Designing a Minibinder Against a Bacteroidota Peptidase

The target is a peptidase M12A domain-containing protein from Bacteroidota, and the sequence used may be a single domain of it.

Target sequence: MVRFVYAPDLTTDRRNIIRQALIHWEANTNVRFYNATGEPTVDPTYGFAYPYIEFVNSTVNSSHVGRIGGRQVINLAFFQPTSAAIHEIGHAIGLRHEQSRYDRDNSININLANVVDSLEHNFNKYTSNYYAVGSIDYNSVMMYDSDAFAINPAIPVMTKKLDGSTWTGGDILSDSDRRWANSIYRPYVARSDTYAELAPVVYKSDNTVMTASERLAYQAYLNNGNSTPPNCCRLPNDF

The starting binder is a helical protein of 74 residues: GMTKKELIKELLRLATKASEMMRNGEVKNKELYEELAKEMSETMFKLYSGKLTEEELKEIEEKIKEFVKQMAEL

This is the structural model for those sequences.
């Protein structure tokens, strides 16, 4: 269960963009999210800081790679679409850029002379604390477009070695993206020691508020390893 | 007229200021903030999404002037 909150200046439309990205991740992987907006960030019994993502309105897109403990920020530029949110969530889950694979030079050419000088580091290869699935994936949501950071956008920054062709990266999770996530996030199995807290207010599919009893039953259902909520649906608007 | 680069810079400045006003509790008209922020987002997406004609850039410049007026009413 990945805990998250919305920063206060995120508009309704921006929260909807992020919500669509979260729905996409849950529909395609074993990753599950919990909206903790307005809830305590420290466990009141033991004093441990909860790990959580804070989605923040920004002028740039950025995310830490993997869990860092405590609060970690996803910066989402105020104008970017759902695909950017899917990508940044991917970083928070632990995915790295696909063009930065240790073995990328077997498959692609990179024209650093056409990359903005201050941004060349974005093409550095990962060499440690790195896990890759299969071959390089041009359709990955974590793959940059061939013209990314180009000084002259009419000239590719990246081309395939095989035939010199270019690509646009994926807008949604690819098969390899899903397999990577599922290699770390196993199907949810509720245990007495597993934290899986529902939001304080949960809506049913008929738009009525769950009673305290219904909420406790749903919490128990999830804690027992079931993947579908009571009443056959994931709860509307709980993101 | 303003260039594409100049329009992006001005729009970033306005969006940042509106966001700061909201975080600081300085926005009196939250409905206007929601609508203004949505329109600024859509305008910025257009500026990043491809080639724009001179006419389209002029339309965006006029839209940004309207955003400046709306900022005063937040």
């Amino acid at each position: 269960m990945v805990r998250f909150v919305y920063a206060p200046d995120l508009t309704t439309d921006r929260r909807n963009i992020i919500r669509q990205a979260l729905i996409h991740w849950e529909a395609n992987t074993n990753v599950r999210f919990y909206n903790a907006t307005g809830e305590p960030t420290v466990d009141p019994t033991y004093g441990f800081a909860y790990p959580y993502i804070e989605f923040v309105n920004s002028t740039v897109n950025s995310s830490h790679v993997g869990r860092i403990g405590g609060r970690q920020v996803i910066n989402l530029a105020f104008f970017q679409p759902t695909s950017a949110a899917i990508h940044e969530i991917g970083h928070a889950i632990g995915l790295r850029h696909e063009q930065s694979r240790y073995d990328r030079d077997n498959s692609i050419n990179i024209n650093l002379a056409n990359v903005v000088d201050s941004l060349e580091h974005n093409f550095n290869k990962y060499t440690s604390n790195y896990y890759a699935v299969g071959s390089i994936d041009y359709n990955s949501v974590m793959m940059y477009d061939s013209d990314a950071f180009a000084i002259n956008p009419a000239i590719p920054v990246m081309t395939k070695k095989l035939d010199g062709s270019t690509w646009t990266g994926g807008d949604i999770l690819s098969d390899s993206d899903r397999r990577w996530a599922n290699s770390i996030y196993r199907p949810y199995v509720a245990r007495s020691d597993t934290y899986a807290e529902l939001a304080p207010v949960v809506y049913k599919s008929d738009n009525t508020v769950m009673t305290a009893s219904e909420r406790l039953a749903y919490q128990a259902y999830l804690n027992n390893g079931n993947s579908t909520p009571p009443n056959c649906c994931r709860l509307p608007n709980d993101f | 007229g303003m260039t594409k680069k100049e329009l992006i810079k001005e729009l970033l400045r306005l969006a940042t200021k509106a966001s700061e006003m909201m975080r600081n509790g300085e926005v009196k008209n939250k409905e206007l903030y929601e609508e203004l922020a949505k329109e600024m987002s859509e305008t910025m997406f257009k500026l990043y999404s491809g080639k724009l004609t001179e006419e389209e850039l002029k339309e965006i410049e006029e839209k940004i002037k309207e955003f400046v007026k709306q900022m005063a009413e937040l």

The site spans the target's loop residues Asp9 and Thr11, the helix bearing Thr12 and Asp13, and loops carrying Thr59, Phe78 and Phe79. The binder meets it with its first two helices. All structures and outcomes here are computed, so every statement about binding is a prediction rather than a measurement. Each trial makes replacements in the best binder so far, called the parent sequence.

The first trial changes Thr16 to Asp in the binder's first helix, where threonine only grazes the target's Thr59. By the model, the variant is more likely to bind, and it becomes the parent sequence. Aspartate rests against Thr59, and this closer fit between small polar side chains may explain the gain.

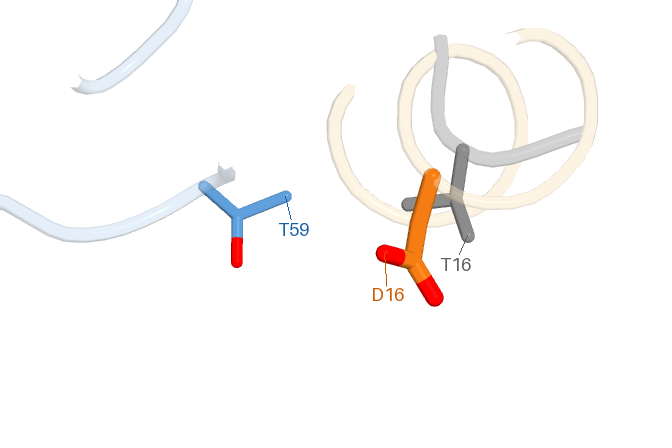
Thr16 to Asp beside the target's Thr59, with the old side chain gray, the new one orange and target residues blue. The close-ups each come from a single predicted structure, whose polar contacts are dashed; the discussion ignores those that don't recur across predictions.

Trial 2 changes Leu12 to Arg, one turn earlier, where leucine lies against the target's Thr59 and Phe78. The model makes binding far less likely and finds no reliable placement for the binder, so leucine stays. A charged group is probably hard to accommodate on this largely nonpolar patch.

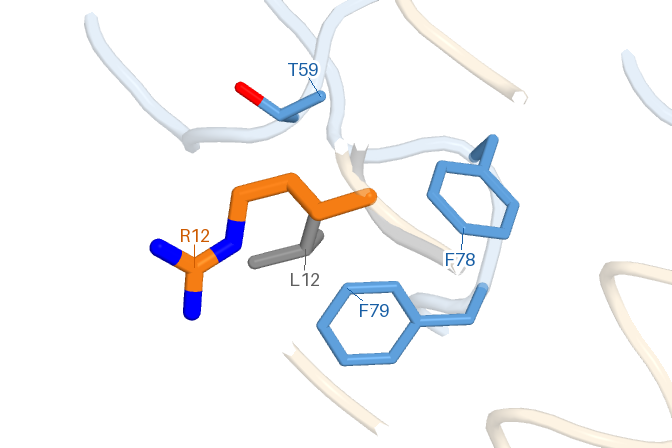
Leu12 to Arg, overlaid on the earlier pose, with the target's Thr59, Phe78 and Phe79.

Trial 3 replaces the same leucine, changing Leu12 to Met. This variant is more likely to bind, by the model, and is carried forward. Methionine keeps the contact with the target's Thr59 and meets Phe79 in place of Phe78. Its unbranched, flexible chain may follow the surface better while remaining hydrophobic.

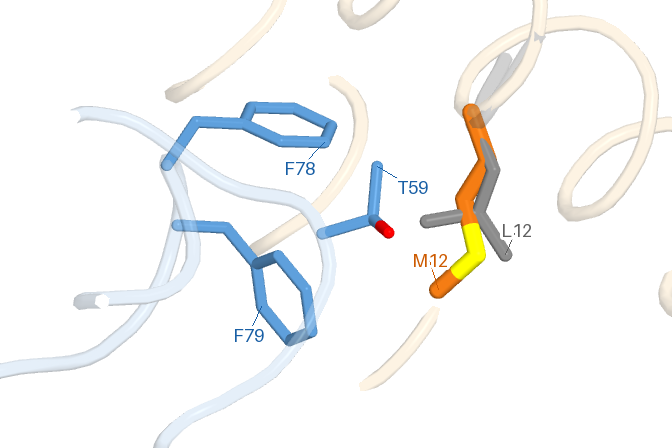
Leu12 to Met, with the target's Thr59, Phe78 and Phe79.

Trial 4 changes Phe45 to Lys in the second helix, where the ring now only brushes the target's Phe79. Predicted binding becomes much less likely, and the parent sequence stands. The binder settles in a different pose, with lysine against the target's Ile23. The loss of so light a contact does not explain the move.

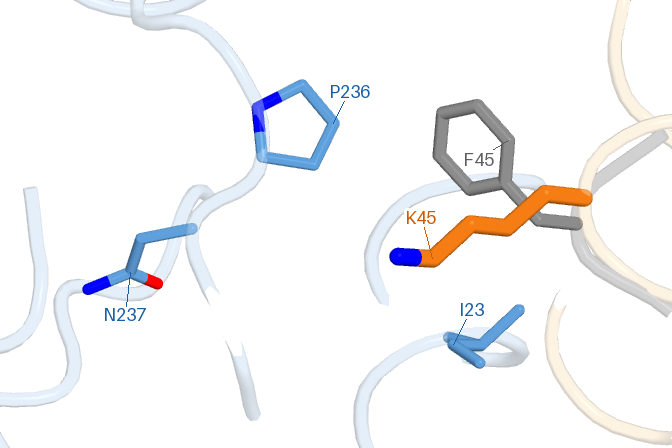
Phe45 to Lys, with the old binder overlaid on the new pose, near the target's Ile23, Pro236 and Asn237.

Trial 5 changes Ser41 to Glu, also in the second helix. Serine sits against the target's Phe78 and hydrogen bonds to its backbone. The variant is far less likely to bind, by the model, and is dropped. No dependable pose emerges. With these neighbors, a longer, charged side chain may be unable to make up for the serine's hydrogen bond.

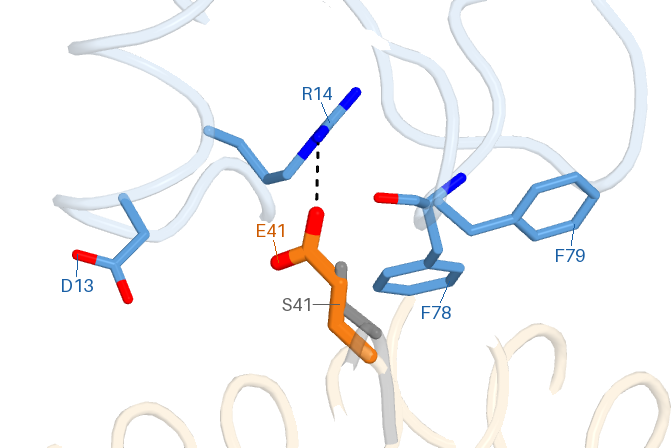
Ser41 to Glu, with the target's Asp13, Arg14, Phe78 and Phe79.

Trial 6 combines Leu11 to Val, Ala37 to Met, Ser41 to Glu and Tyr48 to Met. On the target, the leucine skims Phe78, the alanine skims Thr11, the serine bonds to the Phe78 backbone and the tyrosine leans on Phe79. The model rates the combination more likely to bind, and all four replacements enter the parent sequence.

Val11 now packs against the target's Phe78, Met37 spans Thr11 and Phe78, and Met48 keeps the Phe79 contact. Glu41 lies along both rings and forms a salt bridge with the target's Arg14, while the binder's Lys38 loses its bridge to Asp13. Since glutamate alone fares badly, the added nonpolar packing may be what lets it sit productively, though no single replacement can be credited.

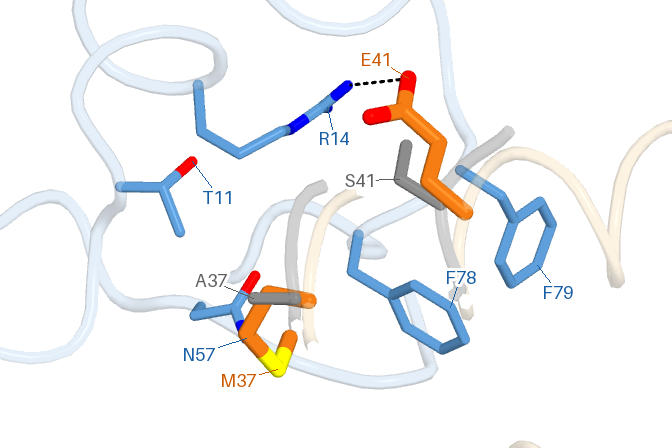
Ser41 to Glu and Ala37 to Met, with the target's Thr11, Arg14, Asn57, Phe78 and Phe79.

Trial 7 changes Met22 to Leu, Arg23 to Phe, Glu34 to Leu and Glu41 to Ile. Met22 and Arg23 touch the target's Asp9, the arginine through a salt bridge. Glu34 hydrogen bonds to the target's Thr12, and Glu41 pairs with Arg14. Binding is much less likely in the model, which cannot place the variant with confidence, and the set is discarded. Hydrophobic side chains cannot supply these polar bonds, a likely cost, although the individual effects are not separated.

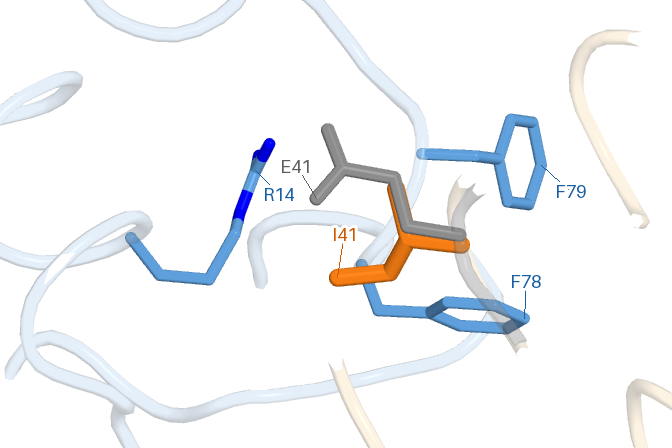
Glu41 to Ile, overlaid on the earlier pose, with the target's Arg14, Phe78 and Phe79.

Trial 8 changes Met44 to Phe, where methionine contacts both Phe78 and Phe79 of the target. By the model, this binder is far less likely to bind, so methionine remains. The new ring reaches only Phe79, and the binder's Val11 and Met48 lose their packing. Contacts gained with the target's Pro8, Asn57 and Thr59 do not compensate. A rigid ring probably disturbs a cluster that a flexible chain can fit.

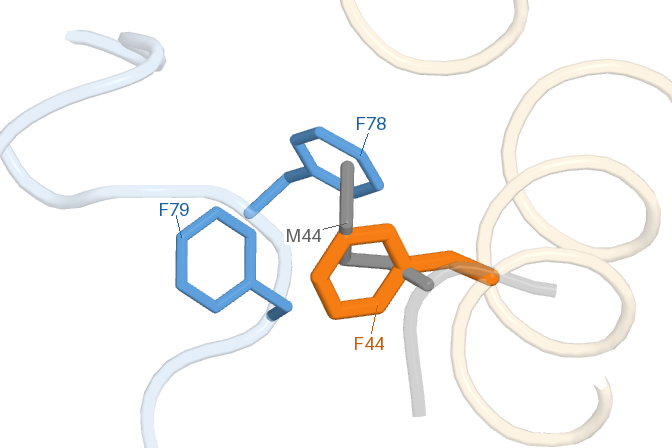
Met44 to Phe, with the target's Phe78 and Phe79.

Trial 9 changes Met12 to Ser, replacing a side chain that rests on the target's Thr59 and Phe79. The model finds the variant less likely to bind, and it is not kept. Serine scarcely reaches Thr59 and Phe78, and appears too short to cover the patch. The binder's Lys38 regains its salt bridge with the target's Asp13, but that is not enough.

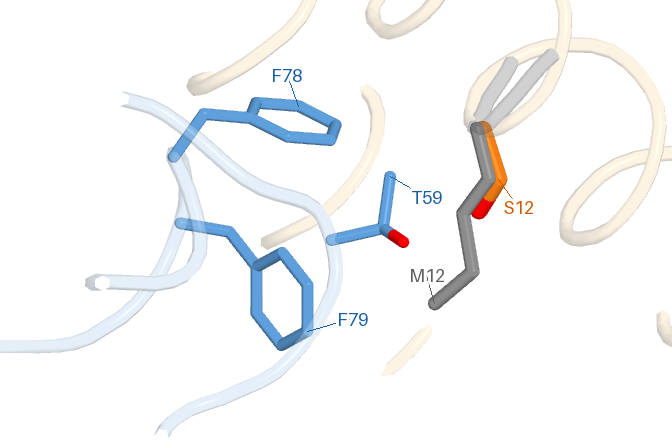
Met12 to Ser, with the target's Thr59, Phe78 and Phe79.

Trial 10 changes Phe45 to Lys in the present parent sequence, where the ring again just brushes the target's Phe79. This time the variant is more likely to bind, by the model, and is adopted. Lysine touches Phe79 just as lightly, so the contacts do not account for the gain. The replacements made since trial 4 may hold the pose well enough for a polar residue to suit this edge.

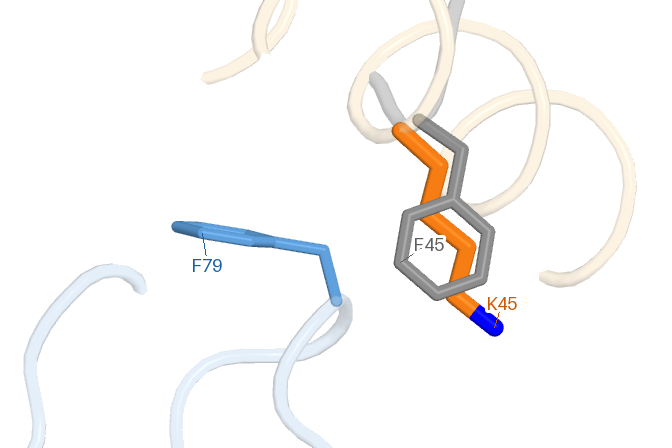
Phe45 to Lys, with the target's Phe79.

Trial 11 changes Val11 to Asp, Glu34 to Asp, Lys38 to Leu and Met40 to Gln. Val11 packs against the target's Phe78 and Glu34 bonds to Thr12, while Lys38 and Met40 only graze Asp13 and Phe78, respectively. The predicted likelihood of binding falls sharply, and none is retained. In the altered pose, Gln40 hydrogen bonds to the target's Gln20 and the other three have no lasting contact. Placing a charge beside Phe78 and shortening the acid that reaches Thr12 could both contribute.

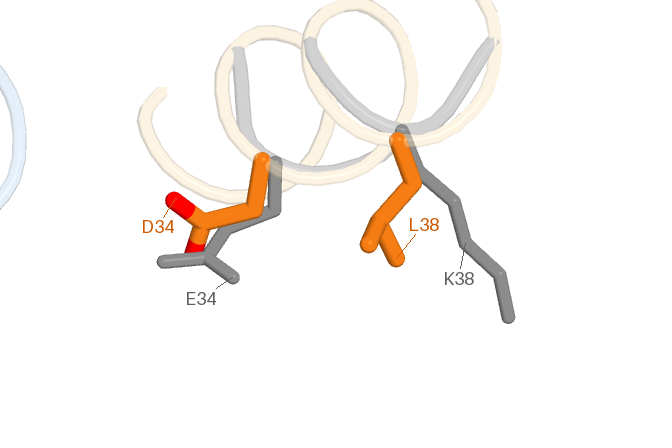
Glu34 to Asp and Lys38 to Leu, with the old binder overlaid on the new pose and no target residue near enough to draw.

Trial 12 changes Met12 to Glu, Met37 to Ala, Glu41 to Asp and Glu73 to Asn. On the target, Met12 covers Thr59 and Phe79, Met37 covers Thr11 and Phe78, and Glu41 pairs with Arg14. Glu73, in the third helix, makes no stable contact. The model judges this variant much less likely to bind, leaving the parent sequence unchanged.

Glu12 keeps only the target's Thr59, Ala37 hardly reaches Thr11, and Asn73 stays out of contact. Asp41 still meets both rings and bonds to the Phe79 backbone, but lacks the Arg14 salt bridge. The binder's Ser19 also loses a hydrogen bond to the target's Asn57. Thinner packing and lost polar bonds probably act together.

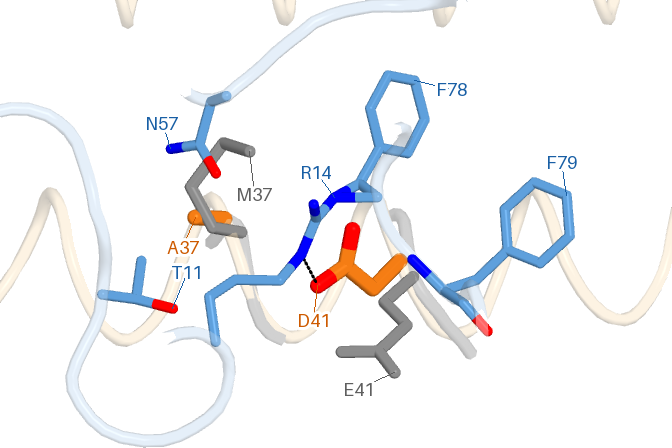
Glu41 to Asp and Met37 to Ala, with the target's Thr11, Arg14, Asn57, Phe78 and Phe79.

Trial 13 changes Ser19 to Lys in the first helix, where serine makes that hydrogen bond to the target's Asn57. Binding becomes far less likely, by the model, and serine is kept. The variant has no reliable pose, suggesting that this spot suits a short hydroxyl side chain and has little room for lysine.

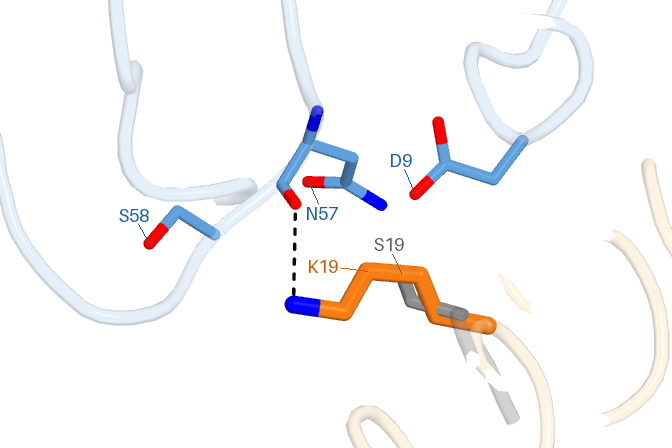
Ser19 to Lys, with the target's Asp9, Asn57 and Ser58.

Trial 14 changes Ala15 to Leu, Met37 to Ala, Lys38 to Arg and Glu41 to Asp. Ala15, Met37 and Glu41 all contact the target's Phe78, and Lys38 skims Asp13. The result is much less likely to bind in the model and is set aside. The binder shifts to the target's Asn16, Ile17, Arg19, Gln20 and Ile23, with Asp41 bridging to Arg19 and Arg38 making no steady contact. Enlarging one side chain around Phe78 while shrinking two others may spoil the original fit.

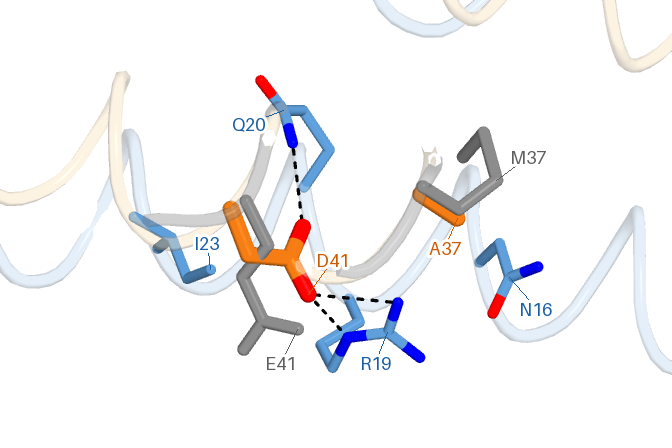
Glu41 to Asp and Met37 to Ala, with the old binder overlaid on the new pose, near the target's Asn16, Arg19, Gln20 and Ile23.

Trial 15 changes Ala15 to Lys, Asp16 to His, Met22 to Tyr and Met40 to Lys. Ala15 packs against the target's Phe78 and Met22 against Asp9, while Asp16 and Met40 lightly touch Thr59 and Phe78, respectively. By the model, the variant is far less likely to bind, and the parent sequence stands. No trustworthy pose is found. Added bulk and two positive charges near Phe78 are plausible causes, but cannot be told apart.

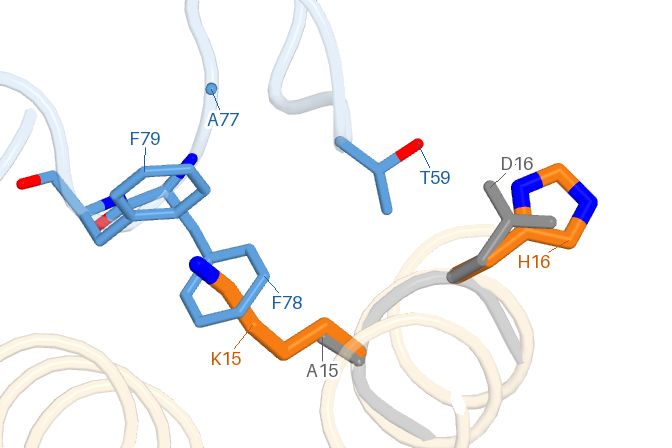
Asp16 to His and Ala15 to Lys, overlaid on the earlier pose, with the target's Thr59, Ala77, Phe78 and Phe79.

The best design is the parent sequence from trial 10, carrying Val11, Met12, Asp16, Met37, Glu41, Lys45 and Met48. The model places it with confidence and rates it far more likely to bind than the starting binder.

Final sequence: GMTKKELIKEVMRLADKASEMMRNGEVKNKELYEELMKEMEETMKKLMSGKLTEEELKEIEEKIKEFVKQMAEL

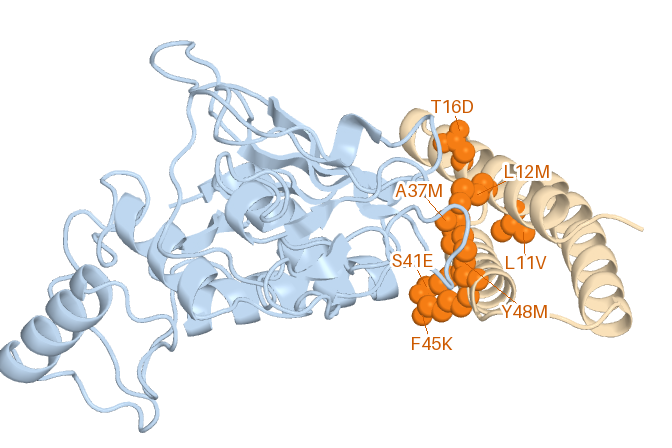
The final complex, with the target pale blue, the binder pale orange and side chains that differ from the start as orange spheres.

The predictions favor a close nonpolar fit around the target's Phe78 and Phe79, made by the binder's Val11, small Ala15 and flexible methionines at 12, 37, 44 and 48. Polar partners border this cluster: binder Ser19 with target Asn57, Arg23 with Asp9, Tyr33 with the Asp9 backbone, Glu34 with Thr12, and Glu41 with Arg14. Aspartate is favored at binder position 16, whereas Glu41 and Lys45 are favored only once the surrounding packing is in place. The predictions argue against arginine or serine at 12, lysine at 19 and phenylalanine at 44. Less specifically, they disfavor combinations that strip the polar bonds, shorten the glutamates or crowd Phe78.